# Editing a minibinder against a DNA glycosylase domain protein

The target is a formamidopyrimidine-DNA glycosylase catalytic domain-containing protein from Actinoplanes.

Target sequence: MNLLGELLLLAYDDEGRKIHDGTRLDYGLGGALLLELTLSGRIDVVGKAVVVIDPSPTGDPLVDDALARIRDDSRARKPGYWVGKFAKGTRQRVLDHLVLREILRVEHGTVLWIFPKTTYPAAHGAEPTAETDARQRMRTAVTTTGAVDARTAALCSLVSATDMNRKVFADLDRRRVTARLKEISEGDWASAAVKRAIQDVQTAVMAGAIAATTAAATGSG

Starting minibinder: DDDDEIPFTAEQARKIKELMPEILAAKDPEAQAQKFIDEAEAAGDKALKEFLEEAKQYVKEEAAQ

Structure prediction before any mutation:
């Protein structure tokens, strides 16, 4: 399971309802694409610019489409540019892939007798194994003082950037979670360059989601 | 279509996109970055020079791995 699938599953309940802000999730998925590319050595952030280090495909269609878009752009861009670009349409692509993999199923229904409503319940009637594994990895990272792997650190950064900490760590002290997440971000799980890139993407997700929410509230779009 | 922070003009952003692959592909990436730093300084392009200093540091750190 990639970071996109893990983040999306955390935002949906087992009955297939989105239980988190859609705009924050969309920007988080945009960030997850950049982090997948960073962790796989395809991009990095150099002087605040996203640069392609290795243009070879990762084998993941969503991640490779993002890589191609970055590669083919005529300009160097900041992480926030790509987070915003990838926030459009990525959630539906992730949902479609999880349905195809039989991790989720699609249900078409109505609300108030006439309004279409689509939900994405767990395909097998219980929390997907990939979601359980992601929750356990993050919980272990936050509740212990040991080393944390790069992918778990990246997922924790996305959960924080999308404002999911209260839901994901609901039974834990918020100050302790915040302090531990800061320690994790500064740990020895990746090169200084990779950690800087993850921090820059985290900041971009937070800032982009706030700006998008503000624009929607004022009707500017 | 610009970001919240705009440290680069459109021309600088195109130049960065052009130069970074040349640095990464060079026989000596650090020396290639320094050549571009000197050229940006001679052209008075402070923002590009600052980026290229970061690029030089990046390739230096990657070589140490």
């Amino acid at each position: 399971m990639n970071l996109l699938g893990e983040l999306l599953l955390l935002a949906y309940d087992d009955e297939g309802r989105k239980i988190h802000d859609g705009t924050r999730l969309d920007y988080g998925l945009g960030g997850a694409l950049l982090l997948e590319l960073t962790l796989s050595g395809r991009i990095d952030v150099v002087g605040k610019a996203v640069v392609v280090i290795d243009p070879s495909p990762t084998g993941d269609p969503l991640v490779d489409d993002a890589l191609a878009r970055i590669r083919d752009d005529s300009r160097a861009r900041k992480p926030g540019y790509w987070v915003g670009k990838f926030a459009k349409g990525t959630r539906q692509r992730v949902l479609d892939h999880l349905v195809l993999r039989e991790i989720l199923r699609v249900e078409h229904g109505t609300v108030l007798w006439i309004f279409p409503k689509t939900t994405y319940p767990a395909a097998h009637g219980a929390e997907p194994t990939a979601e359980t594994d992601a929750r356990q990895r993050m919980r272990t990272a936050v509740t212990t003082t040991g080393a944390v792997d790069a992918r778990t650190a990246a997922l924790c950064s996305l959960v924080s950037a999308t404002d999911m900490n209260r839901k994901v760590f609901a039974d834990l002290d918020r100050r302790r979670v915040t302090a531990r997440l800061k320690e994790i971000s500064e740990g020895d799980w990746a090169s200084a360059a990779v950690k800087r890139a993850i921090q820059d993407v985290q900041t971009a997700v937070m800032a982009g989601a706030i700006a998008a929410t503000t624009a929607a509230a004022t009707g500017s779009g | 279509d610009d970001d919240d922070e705009i440290p680069f003009t459109a021309e600088q952003a195109r130049k960065i996109k052009e130069l970074m692959p040349e640095i990464l592909a060079a026989k000596d990436p650090e020396a290639q970055a320094q050549k571009f730093i000197d050229e940006a300084e001679a052209a008075g392009d402070k923002a590009l020079k600052e980026f290229l200093e970061e690029a030089k540091q990046y390739v230096k750190e990657e070589a140490a791995q």

All structures and binding outcomes here are computed predictions, untested by experiment.

## 1. F51→L

Does F51→L leave predicted binding better or worse than in the starting design, our first incumbent? Far worse. In the binder's third helix, F51 rests against target V46 and G47. Leucine is also hydrophobic, but the variant has no reliable docking position, suggesting that this patch needs the broader aromatic ring.

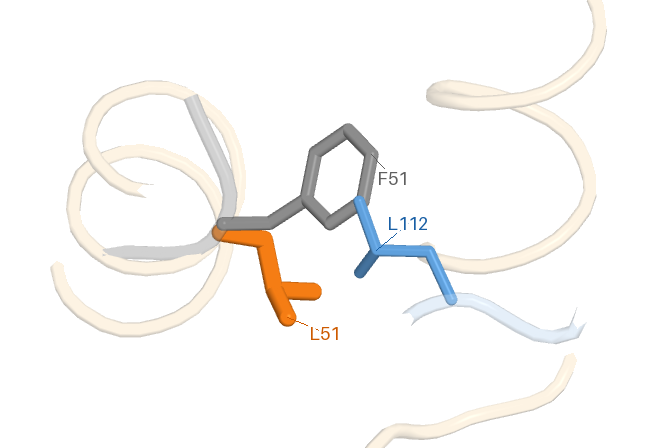
F51→L is shown with the old binder overlaid on the new pose, the old side chain gray, the new one orange and target L112 blue. In every panel, a dashed line is a polar contact in that particular model; the text follows the consensus of the predictions, so the two can differ.

## 2. E5→Q + E61→A

True or false: E5→Q + E61→A changes predicted binding very little? False; it deteriorates sharply. E5, in the binder's opening loop, hydrogen-bonds through its backbone to target K78, while E61 in helix 3 forms a salt bridge with target R196. Both negative charges go and the docking becomes uncertain, but neither edit can be blamed alone.

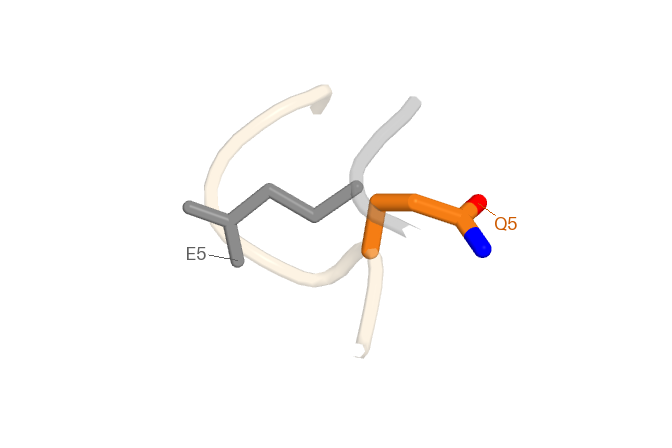
E5→Q is shown with no target residue close enough to draw.

## 3. D4→Q + A13→L

Should D4→Q + A13→L count as a gain in predicted binding? No, it is a large loss. The binder's loop residue D4 only grazes target K78, but A13 in helix 1 sits against target R75 and shares a backbone hydrogen bond with A76. Leucine may crowd that close approach, though the paired edit and an unreliable pose leave this open.

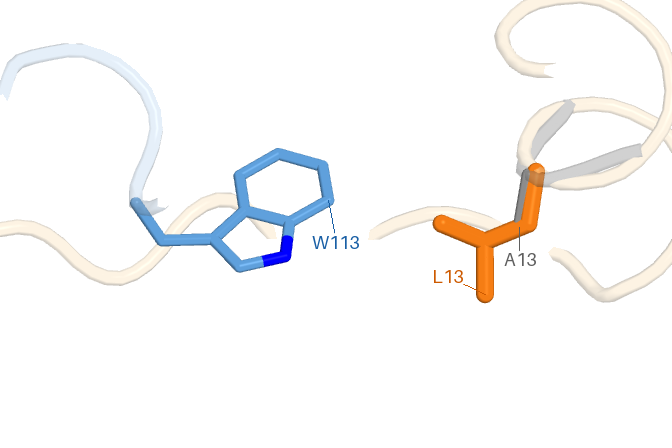
A13→L is shown with target W113.

## 4. D3→E

Is the binder expected to do better or worse with D3→E? Much worse. D3, in the opening loop, hardly reaches target K78, and glutamate keeps its charge while adding one carbon. The contacts do not explain why so mild an edit unsettles the docking.

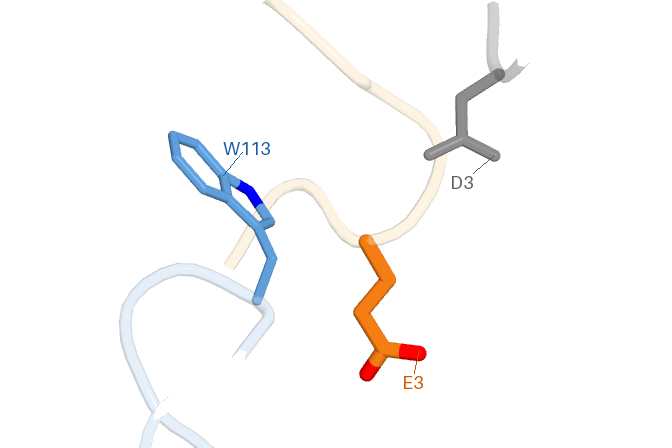
D3→E is shown with target W113.

## 5. L24→Q

Is it true that L24→Q makes little difference? No, modelled binding falls steeply. L24 in helix 1 lies against target I53, a pairing of oily side chains. A polar amide probably suits that spot poorly, and the variant finds no convincing placement.

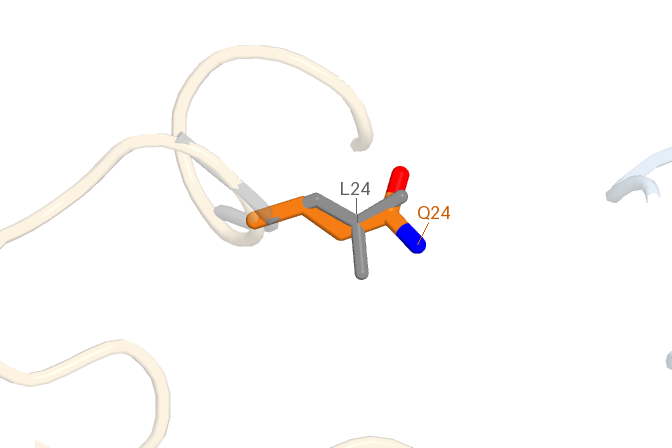
L24→Q is shown without any target residue in drawing range.

## 6. D1→G + E61→Y

Does D1→G + E61→Y gain binding? No, it is predicted to lose a great deal. D1 at the binder's tip pairs with target K85, as E61 in helix 3 does with target R196. Neither replacement can form a salt bridge, which may be why the pose becomes doubtful, but their effects cannot be separated.

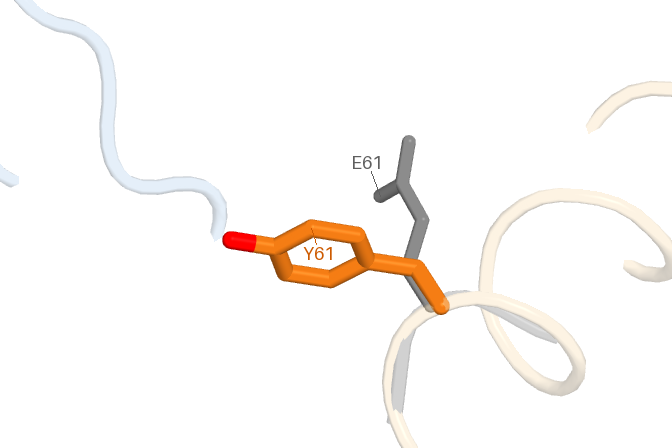
E61→Y is shown with no target residue near enough to include.

## 7. P7→R + K17→E

True or false: P7→R + K17→E leaves binding about the same? False; the prediction is far worse, with no dependable pose. The binder's loop residue P7 just brushes target K78. K17 in helix 1 hydrogen-bonds to the target backbone at I70, R71 and D73, and leans on S74 and R75. Glutamate cannot donate those bonds, although exchanging a rigid proline for a positive charge near target K78 could also hurt.

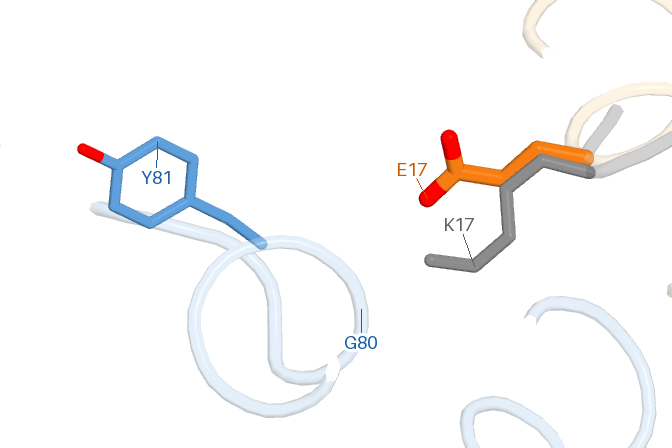
K17→E is shown with target G80 and Y81.

## 8. F8→R + R14→L

Should F8→R + R14→L be considered a gain? No, computed binding drops heavily. F8 in the opening loop has no lasting target contact, and R14 in helix 1 sits near the similarly positive target R75. Removing that repulsion looks helpful, so the old contacts do not account for the variant's uncertain docking.

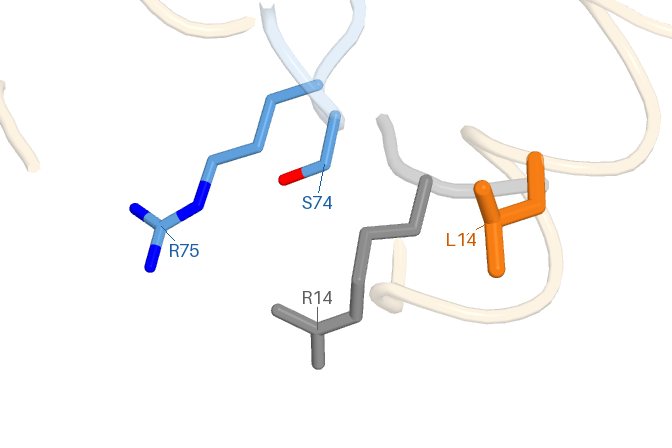
R14→L is shown with target S74 and R75.

## 9. F51→A

Does F51→A bind better or worse than the incumbent? Far worse, by prediction. The helix 3 ring that covers target V46 and G47 shrinks to a methyl group, and no trustworthy pose remains. Together with the leucine result, this suggests that size and shape matter here.

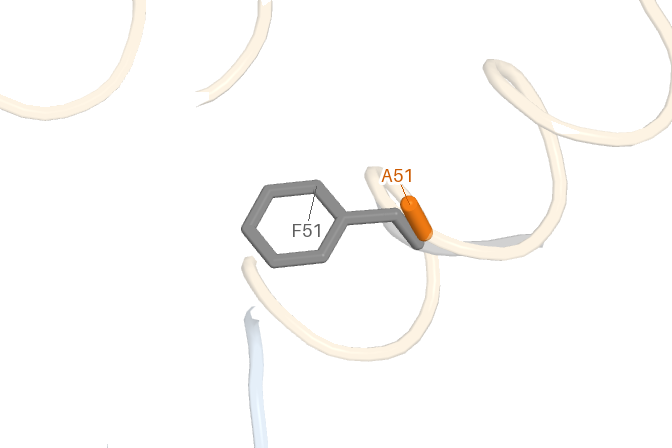
F51→A is shown with no target residue within drawing distance.

## 10. F8→Y

True or false: F8→Y changes binding very little? False; predicted binding improves greatly, and this variant becomes the incumbent. Where phenylalanine has no stable partner, tyrosine hydrogen-bonds to the backbone of target G47, plausibly tethering the opening loop through its added hydroxyl.

Binder A13 and K17 now also press against target A76, and binder F51 trades target G47 for V51. The salt bridge from binder E61 to target R196 disappears, so it seems dispensable here.

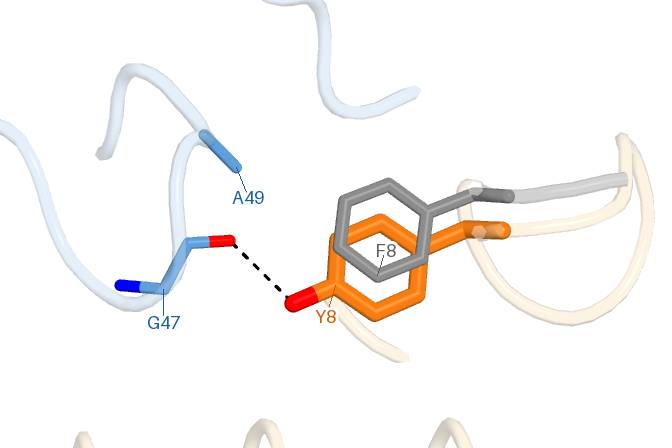
F8→Y is shown with target G47 and A49.

## 11. A13→L + I16→L

Is A13→L + I16→L a gain over the incumbent? No, it is a large predicted loss, without a credible pose. Both helix 1 residues touch target A76, and A13 also bonds to its backbone and contacts target R75. Crowding by leucine at binder position 13 would fit both this trial and trial 3, but neither isolates it.

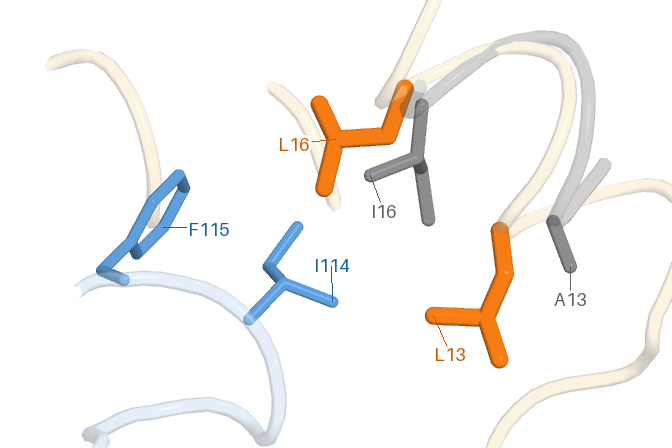
A13→L + I16→L is shown with target I114 and F115.

## 12. Y8→R + E54→D

Does Y8→R + E54→D leave binding better or worse? It is modelled as far worse, with the docking unresolved. Both positions meet target G47: the binder's loop residue Y8 by a hydrogen bond, and E54 in helix 3 by packing. Losing the tyrosine, shortening the acid, or both could loosen the hold on that target loop.

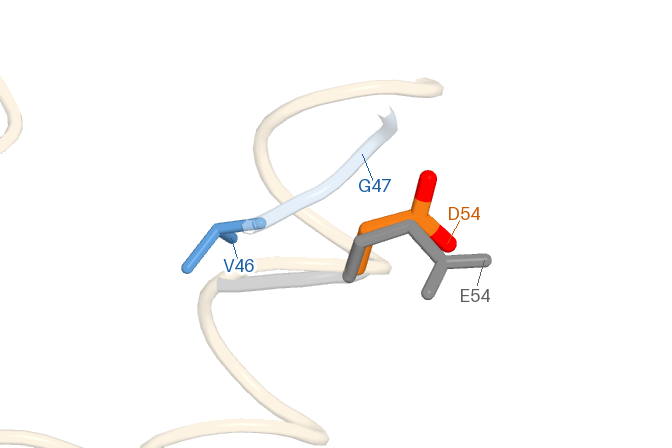
E54→D is shown with target V46 and G47.

## 13. Y8→N

Is it true that Y8→N has little effect? No, predicted binding declines. Asparagine can form hydrogen bonds, but it is probably too short to reach target G47 from the loop, and it keeps no consistent target contact. The packing that binder A13, K17 and F51 gain in trial 10 also goes. New contacts from binder I6 to target A49 and binder M20 to target V46 apparently do not compensate.

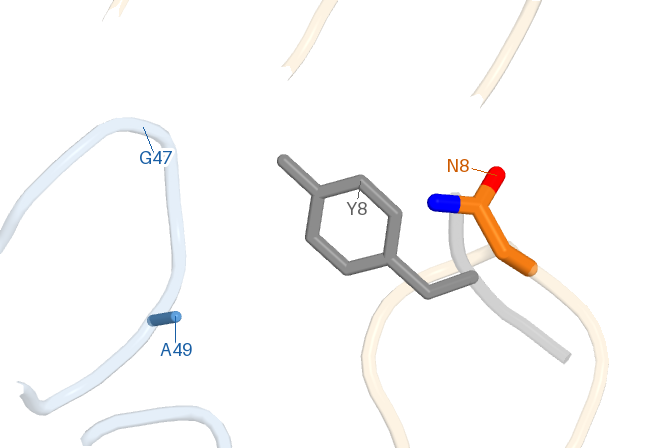
Y8→N is shown with target G47 and A49.

## 14. E5→G + I6→A

Should E5→G + I6→A count as a gain? Yes, predicted binding improves, and both loop edits join Y8 in the incumbent. E5 has no persistent target contact by this stage, whereas G5 bonds backbone to backbone with target K78. I6 lies against target R77 and K78, while the smaller A6 meets R75.

The binder shifts, with its D4 backbone bonding to target R77 and its P7 settling against R77 and K78. Binder A13 lets go of target A76, and binder R14 no longer sits near the like charge of target R75. Smaller, more flexible residues may let the loop lie closer, though the credit belongs to the pair.

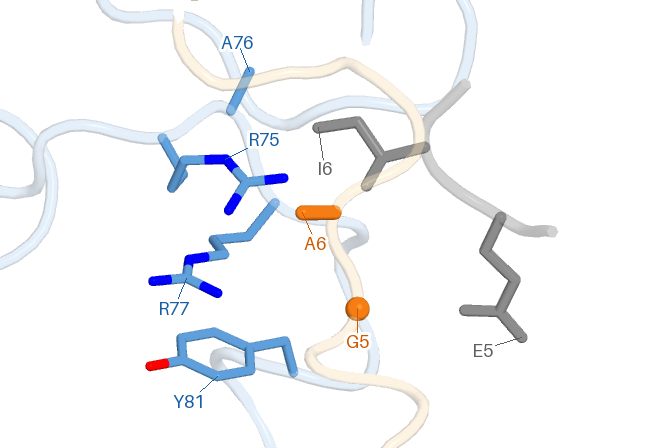
E5→G + I6→A is shown with target R75, A76, R77 and Y81.

## 15. D4→E + A13→S

Does D4→E + A13→S leave predicted binding better or worse? Better, and both edits are kept. In the loop, E4 retains the backbone bond to target R77, and its longer side chain reaches target Y81 and forms a salt bridge with K85. In helix 1, S13 stays against target R75 and adds a hydrogen bond to the A76 backbone, with little extra bulk.

Binder D2 gains backbone bonds to target R75 and R77, and binder D3 pairs with the charge of R75, while binder Y8 loses its bond to target G47. Either edit, or both, may drive the improvement.

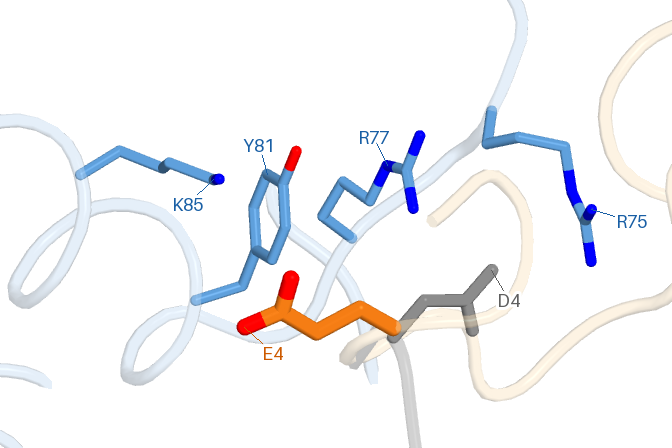
D4→E is shown with target R75, R77, Y81 and K85.

## What the target wants from a binder

The best design carries D4→E + E5→G + I6→A + F8→Y + A13→S. It has a confidently modelled interface and is predicted to bind far better than the start.

Final sequence: DDDEGAPYTAEQSRKIKELMPEILAAKDPEAQAQKFIDEAEAAGDKALKEFLEEAKQYVKEEAAQ

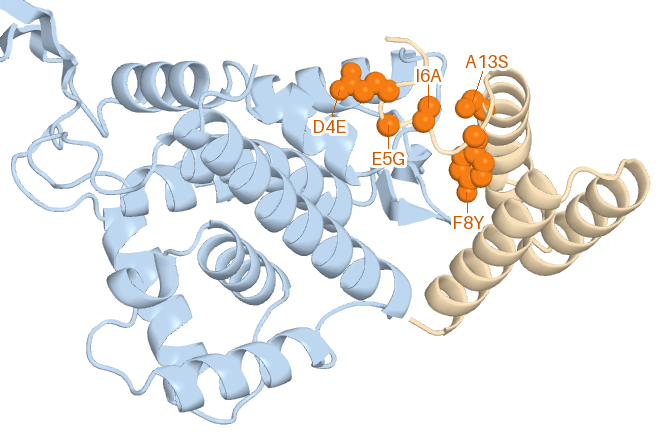
The whole final complex is shown with the target pale blue, the binder pale orange and the side chains that differ from the start as orange spheres.

The predictions favor hydrophobic cover for the target's strand residues V46, V51 and I53. That means an aromatic ring at binder position 51 and a nonpolar residue at 24, alongside the unedited Y58. Shrinking F51 or making L24 polar is strongly disfavored.

Along target R75, R77, K78 and K85, they favor an acidic binder loop with small residues at 5 and 6. Charge alone is not enough, since aspartate fares far better than glutamate at 3. Tyrosine is the best residue tried at binder position 8, probably because it can reach the target backbone, first at G47 and in the final design at K48.

Less certainly, because the evidence comes from paired edits, they favor a small side chain at binder position 13 and a hydrogen-bond donor such as lysine at 17. Bulk at 13 and negative charge at 17 look best avoided.